# Editing an antibody Fv against a Burkholderiales chalcone isomerase domain-containing protein

Target sequence: MSKSTIATMRSRFLSLRLFCLCSALLSCQAYALEIHQVKIEPHVHLANKDLVLNGAGLRSVLFAKAYVAALYLPEKTENPSQVIAGGPRKMVLHILRDIEVGELASAMLKGMRKNNTPKDLADVTMQMASFGQVFGTIPMVKNGDTITFDYVPGVGSSAYVNKTRLGDVLPGDQFARVFFRIWLGEQPVQETLKRELLGLPATIAADKTYRN

Starting Fv, numbered sequentially along each chain: VH: EVQLQESGPSLVKPSQTLSLTCSVTGDSVTYYSWSWIRKFPGNKLEYMGYIDPDGDTVYHPSLKSRISITRDTSKNQYYLQLNSVTTEDTATYYCASKGGRVWGAGTTVTVSS VL: DIVLTQSPATLSVTPGDSVSLSCRASQSIFFFLHWYQQKSHESPRLLIKYARTRLSGIPSRFSGSGSGTDFTLSINSVETEDFGMYFCQQNFPDSYTFGGGTKLEIK

Backbone model:
Amino acid sequence: MSKSTIATMRSRFLSLRLFCLCSALLSCQAYALEIHQVKIEPHVHLANKDLVLNGAGLRSVLFAKAYVAALYLPEKTENPSQVIAGGPRKMVLHILRDIEVGELASAMLKGMRKNNTPKDLADVTMQMASFGQVFGTIPMVKNGDTITFDYVPGVGSSAYVNKTRLGDVLPGDQFARVFFRIWLGEQPVQETLKRELLGLPATIAADKTYRN
Amino acid sequence: EVQLQESGPSLVKPSQTLSLTCSVTGDSVTYYSWSWIRKFPGNKLEYMGYIDPDGDTVYHPSLKSRISITRDTSKNQYYLQLNSVTTEDTATYYCASKGGRVWGAGTTVTVSS
Amino acid sequence: DIVLTQSPATLSVTPGDSVSLSCRASQSIFFFLHWYQQKSHESPRLLIKYARTRLSGIPSRFSGSGSGTDFTLSINSVETEDFGMYFCQQNFPDSYTFGGGTKLEIK
Repeated sequence: MSKSTIATMRSRFLSLRLFCLCSALLSCQAYALEIHQVKIEPHVHLANKDLVLNGAGLRSVLFAKAYVAALYLPEKTENPSQVIAGGPRKMVLHILRDIEVGELASAMLKGMRKNNTPKDLADVTMQMASFGQVFGTIPMVKNGDTITFDYVPGVGSSAYVNKTRLGDVLPGDQFARVFFRIWLGEQPVQETLKRELLGLPATIAADKTYRN
Repeated sequence: EVQLQESGPSLVKPSQTLSLTCSVTGDSVTYYSWSWIRKFPGNKLEYMGYIDPDGDTVYHPSLKSRISITRDTSKNQYYLQLNSVTTEDTATYYCASKGGRVWGAGTTVTVSS
Repeated sequence: DIVLTQSPATLSVTPGDSVSLSCRASQSIFFFLHWYQQKSHESPRLLIKYARTRLSGIPSRFSGSGSGTDFTLSINSVETEDFGMYFCQQNFPDSYTFGGGTKLEIK
């Protein structure tokens, strides 16, 4: 065997060890995901099930960073239809600036209208009314607050500000489908956020580069 | 503290264009949504429309064919244009933040020959 | 168009009385209903946002209630500074309309 062959084999082993070490470091970084100085939990619990982080991203309005959203599912998926039709899910909004709750509610209503038929909205009128009464009691969420939306099949939907539940559980699956389409529907509140919640690169151009 | 002040003519002839200016102080005109509202004789209010931070506008349907709301970031102002006015456009015109938290003092415009 | 009907058109009261002002929407507007006060020679003043949320600096004697199509502004123990016009306004979903107003006047 030539000295060149031995050096090549050692170089390959060193490269393999370096590659494995980099992969391990990337795995450790995945446990401590941070977006815009918000630490994102990799796992959460809901209804006696473990949910995993599917994706997270920033919601911006003009020049302002409004919140970081994190979507948690039983199993990861890039398919928004599987999320909407699927089982339990949790959306956590990590608030980055003081937001009037009424303005947040107005934006959510616009998102629901854009992504659902008039019949879909009519079918959830009672849930929307109940949700609105509770949100009407809260004037503002502050930087550092969290807003959480839970859906559990057979139970319904719940909303939280920090650790306090807002009102009663909203029954049925239909409200959860209508509501989560704000972020995951065909006309999402922000396209880059939809992609990031699904575990995809923020833009199609970045996605194509990554795949190639 | 955000303050709003209307300015423009107090008298406009029928068929002319009414042009009003709202001067914004205390924050940038591009950071919030801004509206025009008018009060007719007889104490009836009409929400004429607004411009959002992206520059998109929403107008009252009855005004859509003749209203324009615009802004100038260098002057920190936003504007109302109402074309082809009639005596029925006689009103006090207010600029306001979209959410209604801040209002100008109002300017009375009479449409008369 | 969503029509807001306010009643009564005029409400004559003595200071210290408690009153309720009604606003009815021609179709459901959920909680997207706001209340304004306008005194003579003043600009409108936002009192209540989203049916029930009192703005900072608004006296606690003012409260809002309702959802869907029926909304109420309540004033407990009216004070002399409360006399004037009261308007409801809705913004659901992209429609922005005012009610015709209720005049609160001294008896």

All structures and binding outcomes here were computed, not measured.

## Candidate 1

Heavy-chain R101Y in CDR-H3 was paired with light-chain K49E in the framework. The starting design, serving as the template, had no reliable pose from which to read contacts. Under these edits, predicted affinity went down, and the template was kept. The pose remained uncertain, so contacts could not explain the loss.

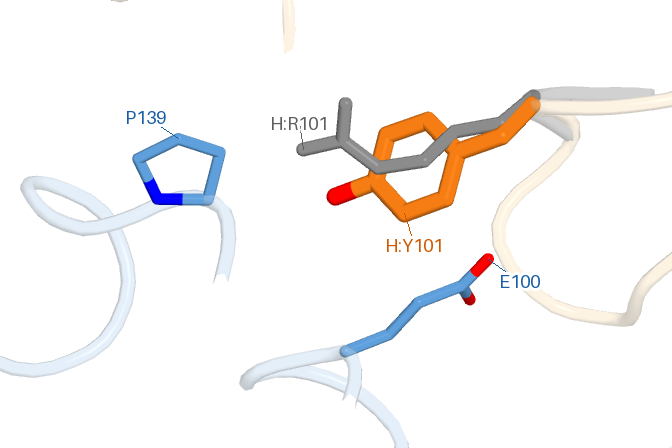
Heavy-chain R101Y near target E100 and P139, with the old binder overlaid on the new pose (old side chain gray, new orange, target residues blue). In every panel, a dashed line is a polar contact in that particular model; the text counts only contacts that most of the models share.

## Candidate 2

Heavy-chain D54P (CDR-H2) accompanied light-chain F31L (CDR-L1) and D94E (CDR-L3), all with unknown starting contacts. The modelled interface was plausibly less stable, and the edits were dropped. Again, no dependable pose emerged to suggest why.

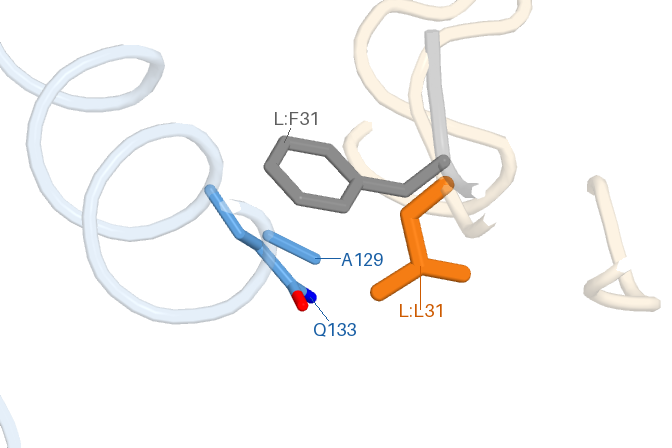
Light-chain F31L near target A129 and Q133, with the old binder overlaid on the new pose.

## Candidate 3

Heavy-chain T30G removed a CDR-H1 side chain whose contacts were unresolved. The edit was expected to raise affinity, and this candidate became the template. A pose now emerged, with G30 grazing target L62. So faint a contact explained little, though glycine's flexibility may have helped the loop settle.

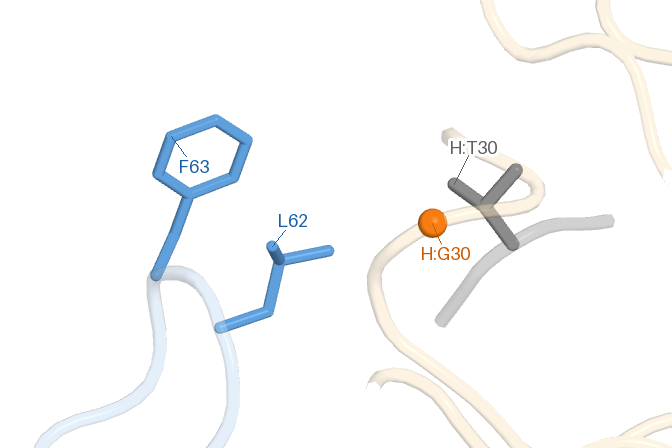
Heavy-chain T30G near target L62 and F63.

## Candidate 4

Heavy-chain D52E (CDR-H2) joined light-chain F30L (CDR-L1) and P93S (CDR-L3). D52 had brushed target K110, F30 had rested against target M128 and A129, and P93 against target R113. Under these edits, predicted affinity rose sharply, and all were carried forward.

The pose shifted. E52 formed a salt bridge with K110, plausibly because glutamate reaches farther than aspartate. L30 stayed against A129, and S93 only skimmed R113, while the backbone of light-chain F92 gained a hydrogen bond to that arginine. No single edit could be credited.

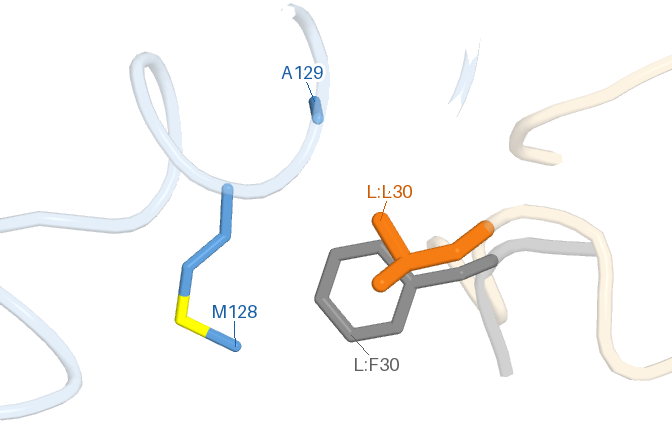
Light-chain F30L beside target M128 and A129.

## Candidate 5

Light-chain L30S replaced the leucine lying against target A129. The modelled interface was much less stable, so leucine stayed. Serine merely grazed target G132 and Q133, and a new salt bridge between light-chain D94 and target R113 did not compensate. The helix surface at A129 probably needed a sizeable nonpolar partner.

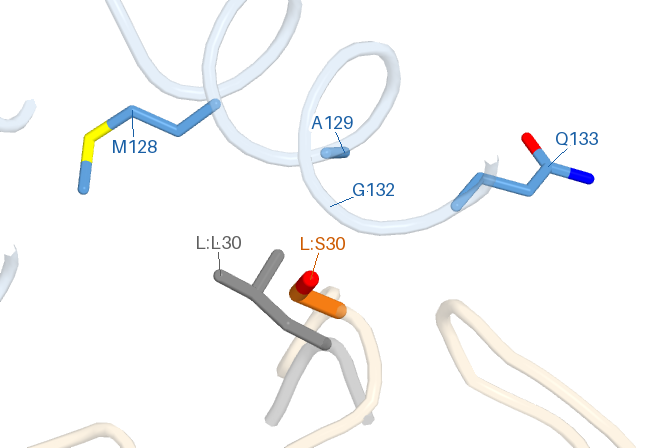
Light-chain L30S with target M128, A129, G132 and Q133.

## Candidate 6

Light-chain T53N altered a CDR-L2 residue that had lightly touched target P139. The edit was expected to raise affinity and entered the template. N53 nestled against P139, light-chain F31 gained packing against target G102, and light-chain K49 formed a salt bridge with target E103. Asparagine may have fitted the proline in a way that seated the surrounding residues better.

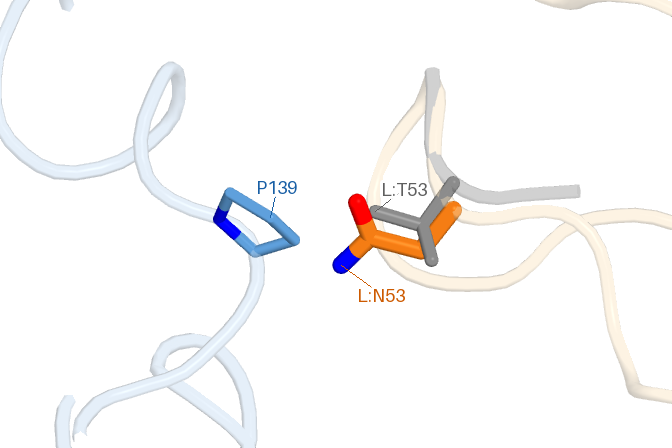
Light-chain T53N beside target P139.

## Candidate 7

Heavy-chain Y31N (CDR-H1) came with light-chain N91S (CDR-L3). Y31 had leaned against target L62, and N91 had brushed target S106. Under these edits, predicted affinity went up, and both were retained. N31 only grazed L62, and S91 made no lasting contact. These reduced contacts did not account for the gain, and the edits' separate effects were unknown.

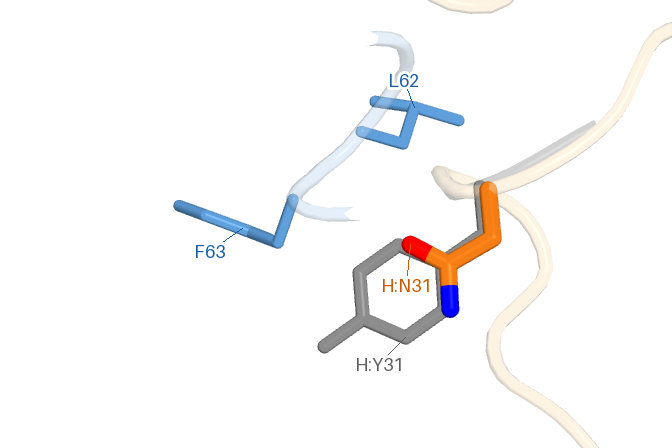
Heavy-chain Y31N near target L62 and F63.

## Candidate 8

Heavy-chain P53F, T57I and V58A all fell in CDR-H2. P53 had rested against target L62, while the others had no persistent target contact. The modelled interface was plausibly as stable as before, so the template stood.

F53 covered target V61 as well as L62, and heavy-chain D56 gained salt bridges with target K110 and K114. I57 and A58 remained uninvolved. The added contacts brought no evident benefit.

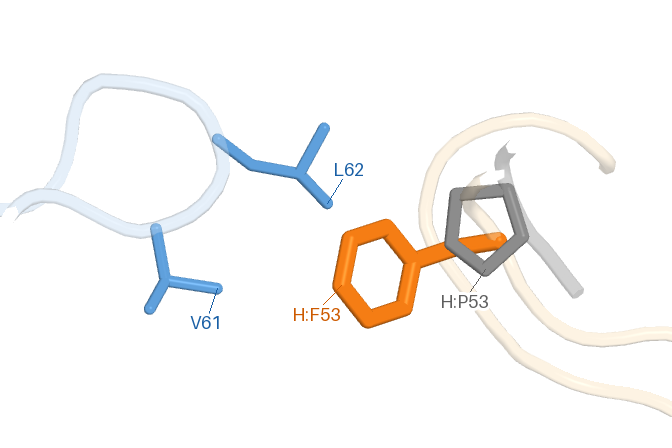
Heavy-chain P53F beside target V61 and L62.

## Candidate 9

Light-chain N53K put a long, positive side chain where asparagine had met target P139. The edit was expected to lower affinity greatly and was discarded. K53 still lay against P139, but light-chain K49 lost its salt bridges with target E100 and E103. The extra length or charge may have displaced that nearby lysine from its acidic partners.

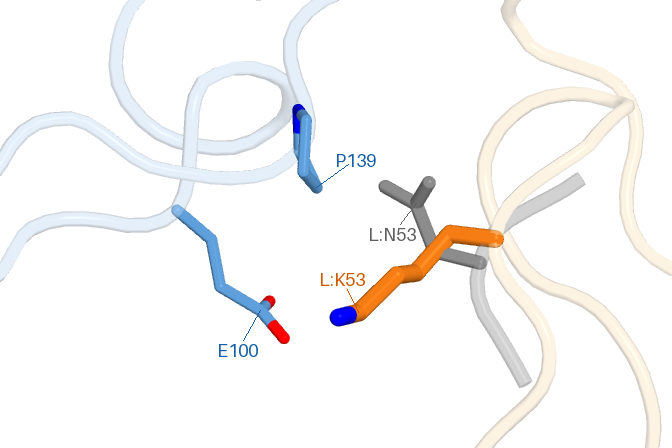
Light-chain N53K near target E100 and P139.

## Candidate 10

Heavy-chain V58A was combined with light-chain Y96F in CDR-L3. Neither original residue had consistently touched the target. Under these edits, predicted affinity held steady, and the template was unchanged. Neither replacement engaged the target, which probably explained the tolerance.

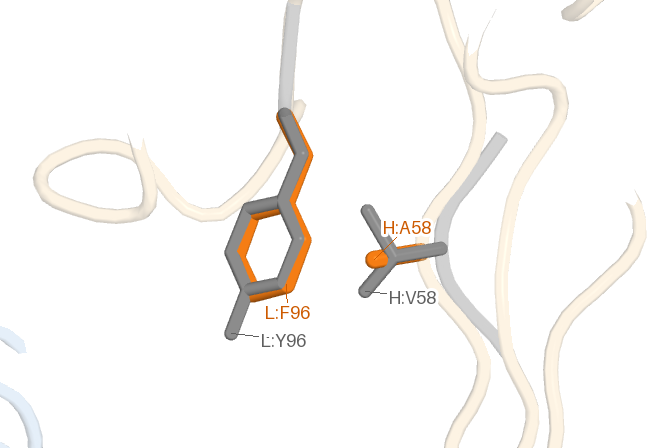
Heavy-chain V58A and light-chain Y96F, with no target residue close enough to draw.

## Candidate 11

Light-chain Y96F alone removed the hydroxyl from a tyrosine lacking regular target contact. The modelled interface was about as stable as before, and the edit was not adopted. F96 also stayed clear of the target, suggesting that the hydroxyl contributed little.

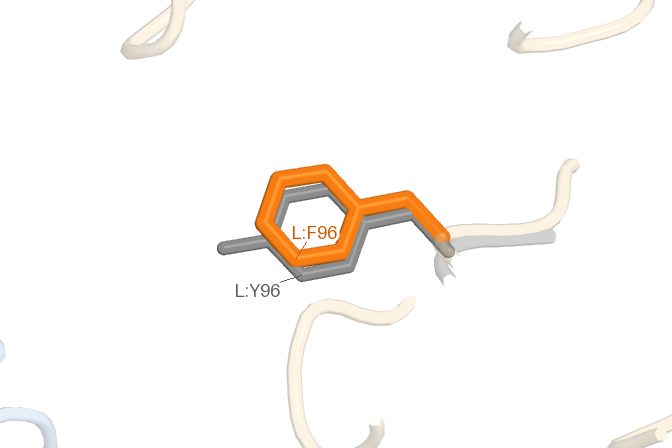
Light-chain Y96F, with no target residue close enough to draw.

## Candidate 12

Light-chain D94I replaced an acid that had skimmed target R113 with a hydrophobic residue. The edit was expected to leave affinity essentially intact, and the template remained. I94 touched R113 just as lightly, so the negative charge apparently mattered little at this peripheral position.

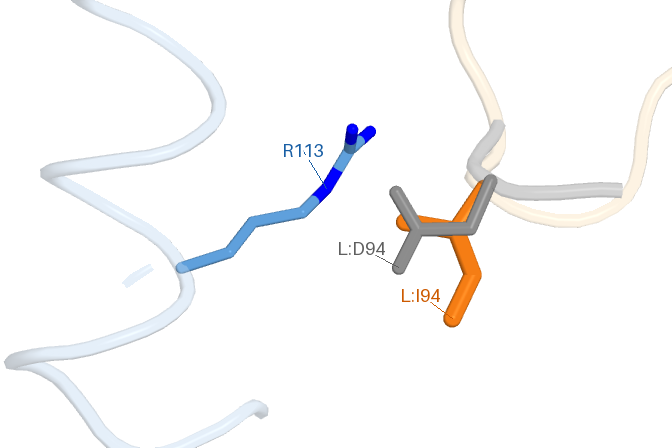
Light-chain D94I near target R113.

## Candidate 13

Light-chain L30G, N53Q and S93T were made together. L30 had sat against target A129 and N53 against target P139, while S93 had grazed target R113. Under these edits, predicted affinity fell steeply, and none was kept.

G30 only brushed target A129, G132 and Q133. Q53 and T93 preserved their predecessors' contacts, but light-chain K49 lost its salt bridge with target E103. Gains elsewhere did not compensate: heavy-chain D56 paired with target K114, and light-chain F92 and D94 packed against target M128 and R113, respectively. The losses echoed candidates 5 and 9, implicating a small residue at position 30 or a long one at 53, though neither was isolated here.

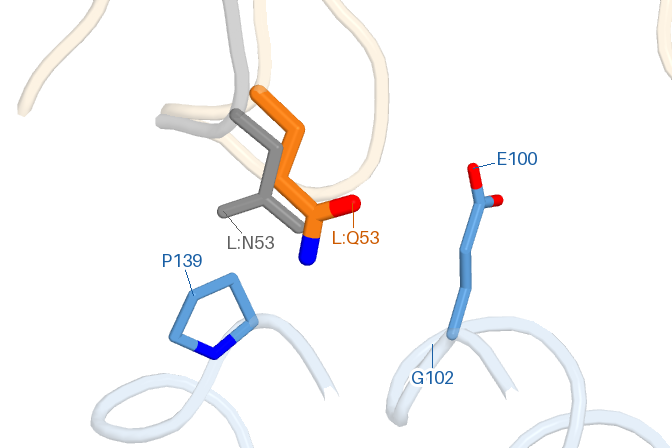
Light-chain N53Q near target E100, G102 and P139.

## Candidate 14

Heavy-chain P53F and V58A were tried without T57I. P53 had lain against target L62, and V58 had made no sustained contact. The modelled interface was plausibly as stable as before, leaving the template in place. F53 again reached target V61 and L62, A58 stayed uninvolved, and heavy-chain D56 paired with target K114. Proline may already have supplied enough nonpolar contact here.

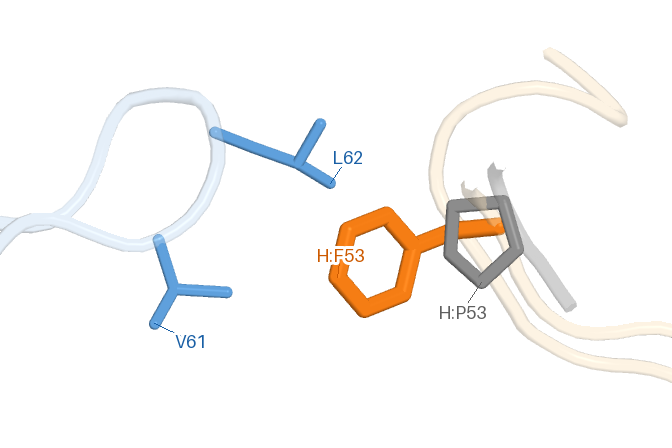
Heavy-chain P53F against target V61 and L62.

## What the predictions favored

Candidate 7 was best overall, with a confidently modelled interface and far better predicted binding than the start. It carried heavy-chain T30G, Y31N and D52E, and light-chain F30L, T53N, N91S and P93S.

Final sequence: VH: EVQLQESGPSLVKPSQTLSLTCSVTGDSVGNYSWSWIRKFPGNKLEYMGYIEPDGDTVYHPSLKSRISITRDTSKNQYYLQLNSVTTEDTATYYCASKGGRVWGAGTTVTVSS VL: DIVLTQSPATLSVTPGDSVSLSCRASQSILFFLHWYQQKSHESPRLLIKYARNRLSGIPSRFSGSGSGTDFTLSINSVETEDFGMYFCQQSFSDSYTFGGGTKLEIK

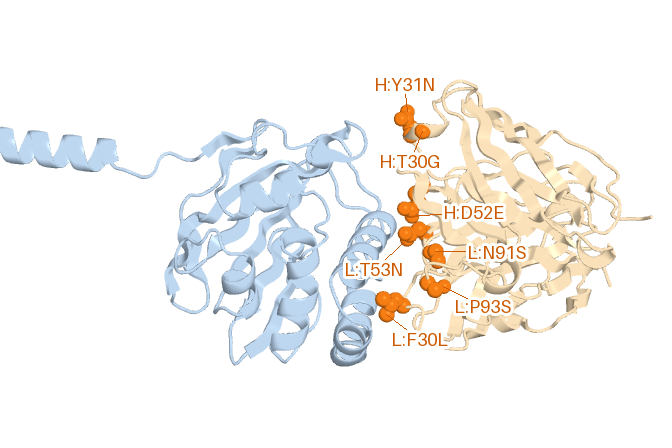
The final complex, with the target pale blue, the binder pale orange and side chains differing from the start as orange spheres.

The predictions favored nonpolar and aromatic light-chain residues against the target's helices. L30 met A129; F31 covered G102, A105, G132 and G136; F32 met A105, S106 and L109; and Y50 met G102. F92 packed against L109 and hydrogen-bonded to R113 through its backbone. Light-chain R52 and the compact N53 rested against target T137 and P139, and heavy-chain P53 against target L62.

Complementary charges completed the modelled interface: heavy-chain E52 paired with target K110, heavy-chain R101 with target E100, and light-chain K49 with target E100 and E103.

The predictions disfavored shrinking light-chain L30, placing lysine (and possibly glutamine) at light-chain 53, and changes that disrupted the K49 salt bridges. Edits at heavy-chain 53, 57 and 58 and light-chain 94 and 96 offered no clear predicted gain, even when they added contacts.